# Fitting a nanobody to the loops of an MbnP-like protein

How can a binder grip a site where large aromatic rings, glycine-rich loops and charges of both signs lie close together? The rings offer surface to cover, while the backbone and charged groups need polar partners if they give up their water. This was the problem posed by a copper-binding protein MbnP-like domain-containing protein from Flavobacteriales.

Target sequence: MKIPFTPLKHLGICALVLLLATAGCTRQKDAEIRIAYDVVWNGSPYEVGESAPDVQGRPVQLERLECYVSDFAIHDVDEGWLPIDTVARIDFSKDDAHAVLTIPGEGDRTIDGLRMGLGVPEDRNVDVDPASYTDPDHPLGYTGSAGLHWGWAAGYIFSVYEGRLLTEPNTLFTYHAGDDLTFRTTELMWEEPWLLECGSKDHNITLVLDAYECLHGVNDTIDPEIDPETHTGNNLPLAIRWVDLYQNAWSIQP

Starting nanobody: QVQLQESGGGLVQAGGSLRLSCVASGRIDDSYSMVWFRQAPGKERKFVAAILYELIKYAESVKGRFTISRDNAKNTVHLQMNSLKPEDTAVYYCHSKLELSIDGYWGKGTQVTVSS

Structure prediction before any mutation:
Amino acid sequence: MKIPFTPLKHLGICALVLLLATAGCTRQKDAEIRIAYDVVWNGSPYEVGESAPDVQGRPVQLERLECYVSDFAIHDVDEGWLPIDTVARIDFSKDDAHAVLTIPGEGDRTIDGLRMGLGVPEDRNVDVDPASYTDPDHPLGYTGSAGLHWGWAAGYIFSVYEGRLLTEPNTLFTYHAGDDLTFRTTELMWEEPWLLECGSKDHNITLVLDAYECLHGVNDTIDPEIDPETHTGNNLPLAIRWVDLYQNAWSIQP
Amino acid sequence: QVQLQESGGGLVQAGGSLRLSCVASGRIDDSYSMVWFRQAPGKERKFVAAILYELIKYAESVKGRFTISRDNAKNTVHLQMNSLKPEDTAVYYCHSKLELSIDGYWGKGTQVTVSS
């Protein structure tokens, strides 16, 4: 009996399983998952700038919807959560934003979940100058951050949700969340696990933000006529309410 | 455009105090991030203190010794520097940035020299 399958014959199943796992990635190439982003309003397709009704039927027009996502992890059904160190900035008014998750070529995986941080992790948020990035187009760099940095006082702006109710006169609202106190994590699981073959680069996942649910949750509703504004530091309670709704407004198309 | 002018620098003995001011030529309010940086000769510019709305942050090297404050009615930010050390010697710069803008504004700097 050959050693790879048993000790001689009795190393078999454990040694065979280990050998098959390594043989499944003969080139040991990393796999990639492309992450795309989409926005909806109460389950329907939406584009930033369109008018759509709130829970009272008032027309809401988002003018800016941007955020950071970070601290990705995939859920392997056998090995659990596998962290992937990626940060991305999303501008929902543009079609070209995506992230690429690189998964080490350590064998095929069966995955059924994605976890991400909503915001910039503390270790990259405090005492960071966007101009210190050698690639200015890095999501945390001078150009790539696109102004989503308050300066050193509060670091990066984790999310921008702003626009108007089309009332007479219009009611402006602004929900800017940042600071480590507004950082959240979301776990998005799916029922039908799929195979991520090592070296594969043809998998796509779409993360969907329901912008209606950022104002309308099970336990809370934010009414812009009552609570029009937070820049975090001037109204932390409202920023916390907003990110708690926002945390639950994500879904996944695996 | 906003122009920033620092003042209050000078020569002081270790253990002494100085109060820096940064006056803006245009209106600034709580939505402007106001930051003090410092740069010693031959070194990179370093963060000292910042204020945005009610958020205040300090570099570890100055916590408990320096205090940042703002007076929006006078378009001014202050840095009270107590218990000064020779390693606090630097040119101190004021920086202002409006929320969501890409670019900010820098002052010309004021020299602080702490003798041992």

All structures here were modelled, so every effect on binding is a prediction rather than a measurement. Residues are numbered sequentially along each chain, without an antibody numbering scheme. Each trial was built on and compared with the template, meaning the best design up to that point.

## The CDR loops around target Trp150

Trial 1 combined Leu52→Phe in CDR2 with Leu100→Ser in CDR3, and computed binding went down. Binder Leu52 had rested on target Trp150, and Leu100 on target Arg64, Ile157 and His176. The variant could not be placed reliably. Serine offers little nonpolar surface to replace a leucine, but this trial could not separate the two substitutions.

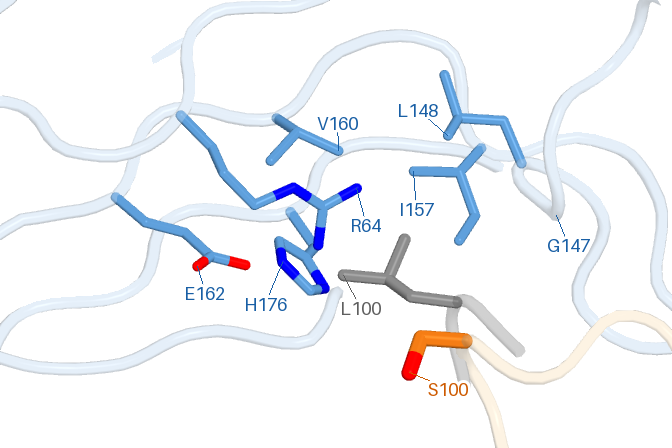
Leu100→Ser near target Arg64, Ile157 and His176, with the old side chain gray, the new one orange and target residues blue. Throughout, dashed lines are the polar contacts of just the one model drawn; the discussion ignores those that don't recur across predictions.

In trial 2, Leu55→Tyr in CDR2 was predicted to strengthen binding. The leucine had touched only target Gly233. Tyrosine kept that contact, reached target Ala154 and hydrogen-bonded to Asp179. A flat ring with a hydroxyl tip probably suited a spot where small residues lay beside a carboxylate. Tyr55 entered the template.

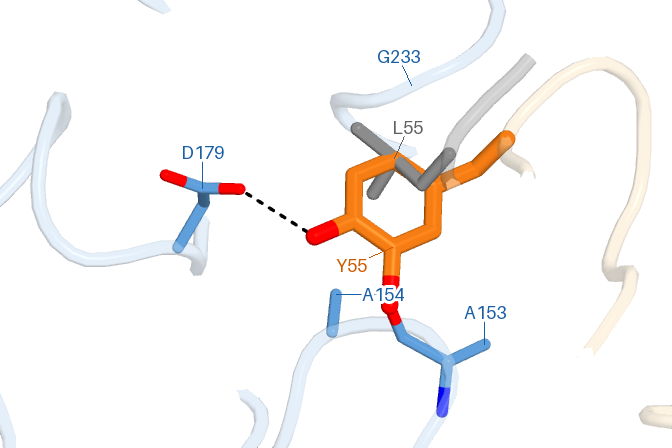
Leu55→Tyr beside target Ala154, Asp179 and Gly233.

Ser33→Gln in CDR1, trial 3, scored below the template. Serine had hydrogen-bonded to the backbone of target Trp150. Glutamine did so too, adding a bond to the Trp152 backbone and contact with Gly151, while binder Glu54 settled against target Asn234. These gains did not explain the decline, although holding a long, flexible side chain in place may have carried a cost.

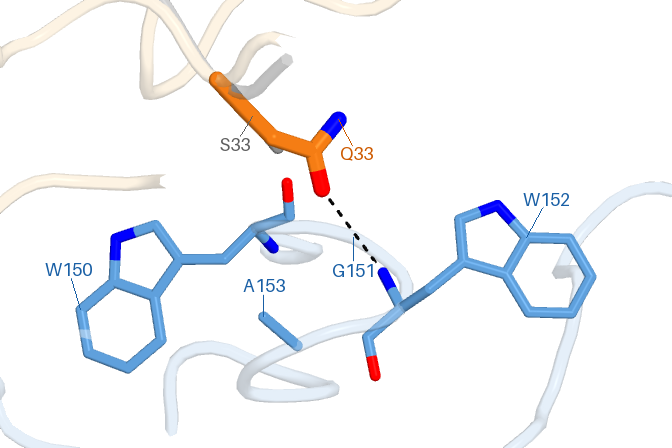
Ser33→Gln beside target Trp150, Gly151 and Trp152.

Trial 4 made Glu99→Arg in CDR3, and the modelled interface deteriorated sharply. The glutamate had both lain against and hydrogen-bonded to target Trp150, His176 and His231. With arginine, no dependable binding arrangement emerged. A carboxylate can accept hydrogen bonds from ring NH groups, whereas arginine is a bulkier, positive donor, so the substitution probably dismantled this network.

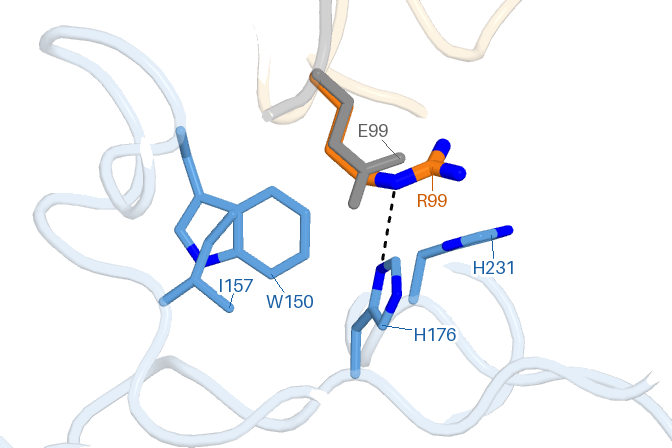
Glu99→Arg among target Trp150, His176 and His231.

Trial 5 brought together Ser33→Phe and Val35→Gln in CDR1 with Ala50→Gln in CDR2, and was predicted to be harmful. Phe33 lay against target His149 and Trp150 but lacked serine's backbone hydrogen bond. Gln35 only grazed Trp150 and Gly151, where valine had made no consistent contact. Gln50 touched target Gly151 instead of alanine's partners, Trp152 and Ala153, and binder framework residue Phe37 also lost Trp152. Together, the larger side chains may have crowded this loop.

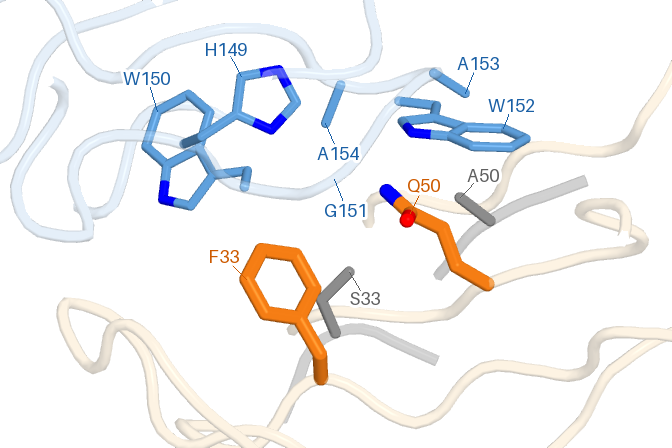
Ala50→Gln and Ser33→Phe along the target loop from His149 to Ala154.

Computed binding also fell with the Ser33→Leu, Lys57→Val and Glu99→Ile of trial 6, and the nanobody adopted a different pose. Leu33 and Ile99 now touched target Pro59, having lost their predecessors' hydrogen bonds. In CDR2, Lys57 had only brushed the target near Asp127 and Ala153, whereas Val57 met target Pro53 and Tyr212. Replacing three polar side chains with hydrocarbons may have removed the bonds that oriented the binder.

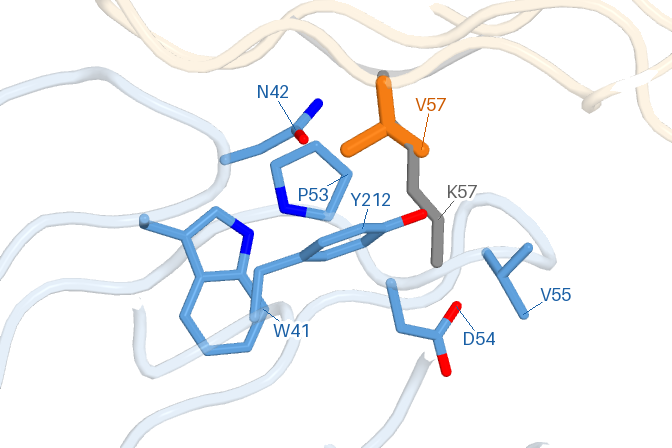
Lys57→Val near target Pro53 and Tyr212, with the old binder laid onto the new pose.

Trial 7 paired Glu99→Lys with Ser101→Lys in CDR3 and was predicted to weaken binding greatly. Binder Ser101 had made only slight contact with target Gly147, while Glu99 had bonded to three target rings. The variant's position on the target was uncertain. Reversing the charge at position 99 was the likelier cause, given trial 4, though Lys101 was never tested alone.

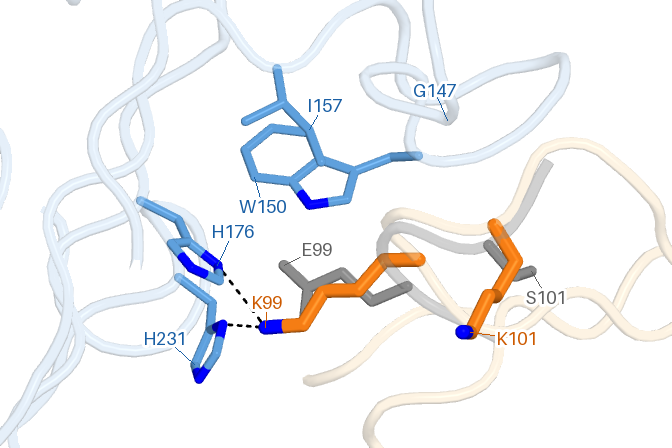
Glu99→Lys and Ser101→Lys near target Gly147, Trp150, His176 and His231.

## CDR2 and the loop from target His231 to Asn234

With Leu52→Phe and Glu54→Ser in trial 8, the modelled interface improved. Phenylalanine kept leucine's contact with target Trp150, now ring against ring. Binder Glu54 had skimmed target Gly233 and Asn234, while the shorter serine hydrogen-bonded to the Gly233 backbone. Either change could have helped, and both were carried forward. Since Phe52 was accommodated here, Leu100→Ser became the stronger suspect in trial 1.

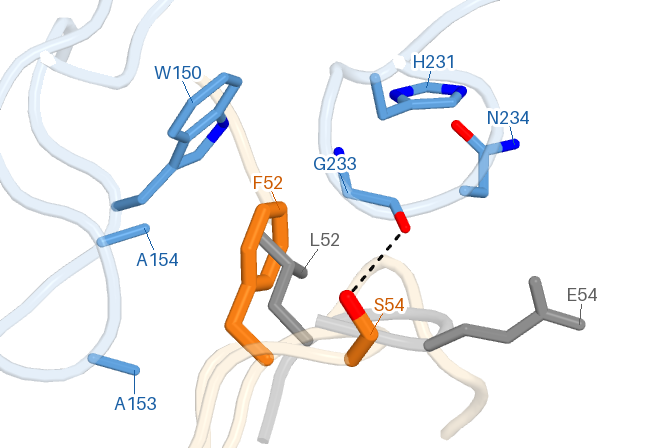
Leu52→Phe and Glu54→Ser near target Trp150, Gly233 and Asn234.

Tyr53→Arg was predicted to be harmful in trial 9. The tyrosine had covered target His231, Gly233 and Asn234 and hydrogen-bonded to His231. Arginine preserved all of this except the Gly233 contact. Because glycine leaves the backbone exposed, a broad ring may have covered this stretch better than a flexible chain.

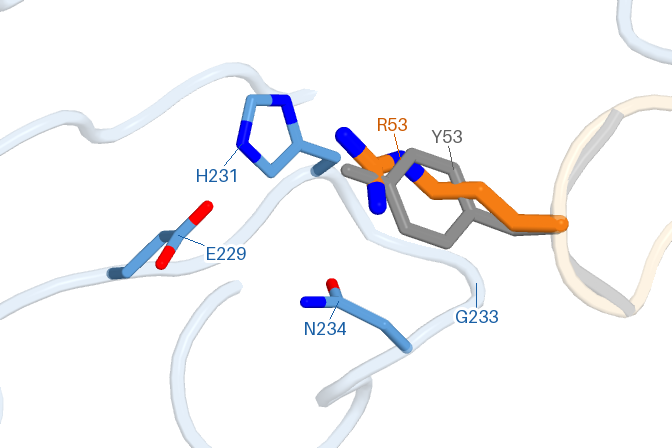
Tyr53→Arg beside target Glu229, His231, Gly233 and Asn234.

## The strand residues around target Arg64

Trial 10, Leu100→Arg, scored far below the template. The leucine had nestled against target Arg64, Val160 and His176. Arginine formed a salt bridge with target Glu162, but lost Val160 and brought its positive charge close to Arg64. Repulsion and poorer nonpolar contact probably outweighed the new ion pair, a reminder to examine all the neighbours of an added charge.

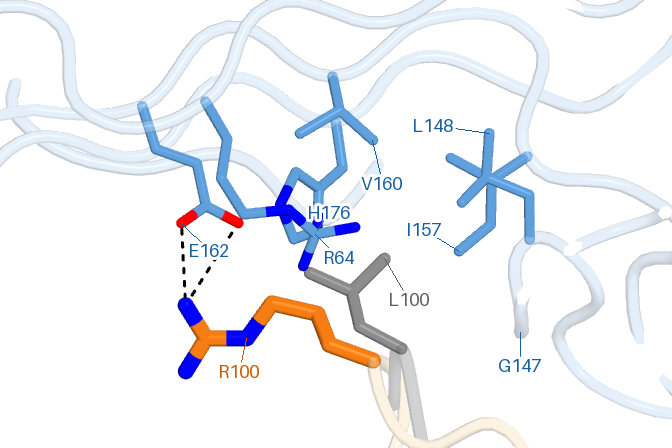
Leu100→Arg among target Arg64, Val160, Glu162 and His176.

## The target's rings and their flanking residues

Computed binding went up in trial 11, which combined Ser33→Thr, Tyr53→Trp and, in CDR3, Leu98→Lys. Threonine retained serine's bond to the target Trp150 backbone and also packed against that residue. Trp53 covered target His231, Gly233 and Asn234 without tyrosine's hydrogen bond, and binder Phe52 gained contact with His231. Neither leucine nor lysine at position 98 engaged the target consistently. Fuller packing was a plausible explanation, but no substitution could be credited individually. All three joined the template.

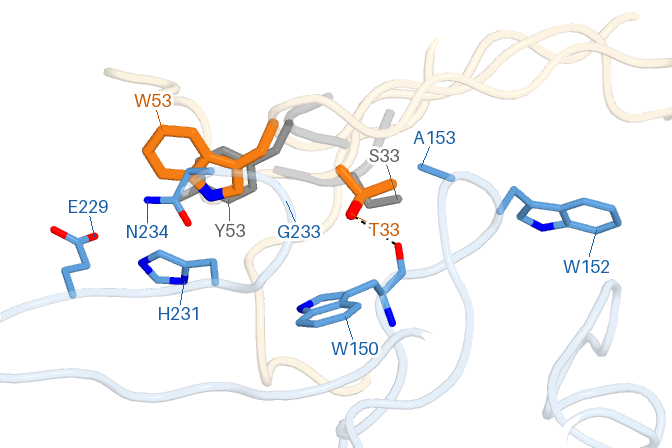
Tyr53→Trp and Ser33→Thr near target Trp150, His231, Gly233 and Asn234.

Trial 12 introduced Trp53→Gln, Tyr55→Asn and Leu100→His, and computed binding dropped steeply. Binder Trp53 had covered the target's His231 loop, Leu100 had sat against Arg64, Val160 and His176, and Tyr55 had spanned Ala153, Ala154, Asp179, Thr232 and Gly233. No trustworthy pose remained to inspect. The more polar replacements probably surrendered too much packing surface at once.

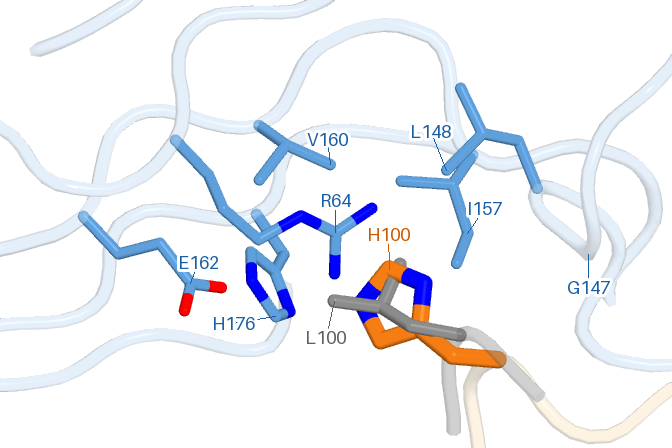
Leu100→His near target Arg64, Val160 and His176.

For Ser54→Arg with Tyr55→Asp, trial 13, the modelled interface deteriorated severely. Arg54 touched target Asn234 but lacked serine's bond to the Gly233 backbone. Asp55 gave up tyrosine's packing and hydrogen bond, and probably repelled the nearby target Asp179. Other contacts shifted too: binder Ala50 lost target Trp152 and Ala153, and Phe52 exchanged His231 for Ala154, while framework Phe47 picked up Ala153.

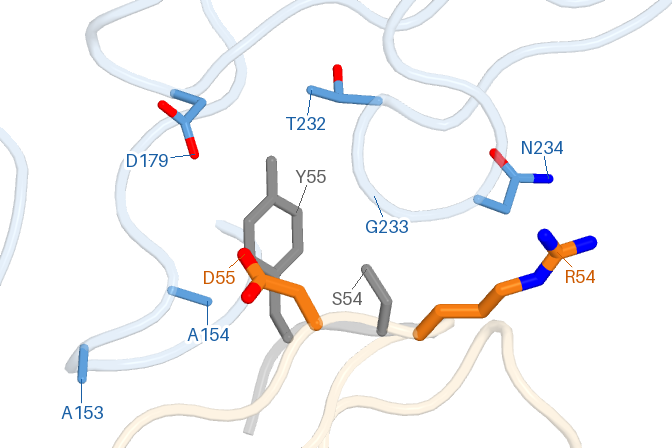
Tyr55→Asp and Ser54→Arg near target Asp179, Gly233 and Asn234.

Tyr55→Phe, Leu100→Arg and Ile102→Asn, in trial 14, were predicted to weaken binding substantially. Phenylalanine lacked the hydroxyl available for bonding to target Asp179, and asparagine replaced a CDR3 isoleucine that had lain on target Tyr142 and Ala146. The complex could not be modelled with confidence. Leu100→Arg had already been very unfavorable alone, so little could be inferred about its companions.

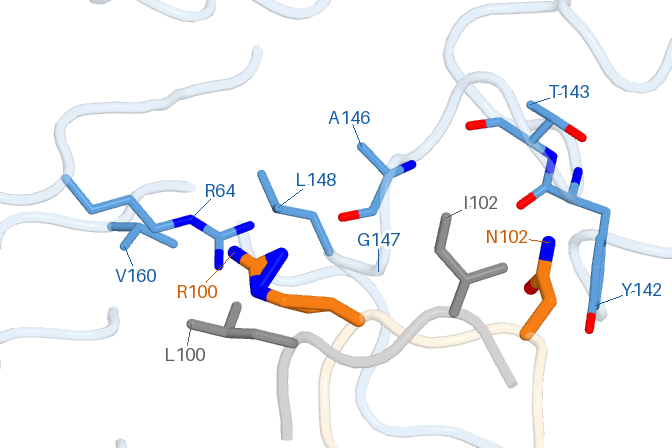
Leu100→Arg and Ile102→Asn near target Arg64, Tyr142, Ala146 and Val160, with the variant laid onto the earlier design's pose.

## The whole interface

The best design came from trial 11. It carried Ser33→Thr, Leu52→Phe, Tyr53→Trp, Glu54→Ser, Leu55→Tyr and Leu98→Lys, and scored far above the starting nanobody, with a confidently modelled interface.

Final nanobody: QVQLQESGGGLVQAGGSLRLSCVASGRIDDSYTMVWFRQAPGKERKFVAAIFWSYIKYAESVKGRFTISRDNAKNTVHLQMNSLKPEDTAVYYCHSKKELSIDGYWGKGTQVTVSS

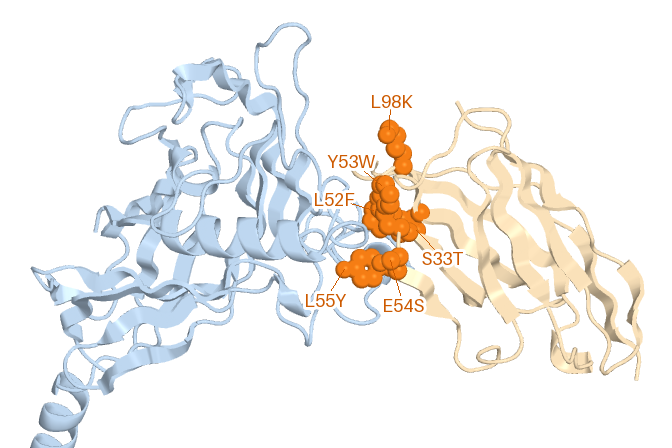
The final complex, with the target pale blue, the binder pale orange and side chains that differ from the start as orange spheres.

The predictions favored a CDR3 with glutamate at position 99, bonded to target Trp150, His176 and His231, and nonpolar leucine at 100. In CDR2 they favored aromatic rings at 52 and 53, a small hydroxyl at 54 and tyrosine at 55, reaching target Asp179. Position 33 fared best with serine or threonine against the Trp150 backbone.

Supporting contacts, none tested in isolation, came from binder Val35, Phe37, Phe47 and Ala50 around target Trp152. Binder Lys57 paired with target Asp127, Lys97 bonded to the His149 backbone, and Ile102 and Asp103 engaged Tyr142.

The predictions argued against positive charge at binder positions 99 and 100, an acid at 55, bulky side chains at 33, and trading the CDR2 rings for flexible polar groups.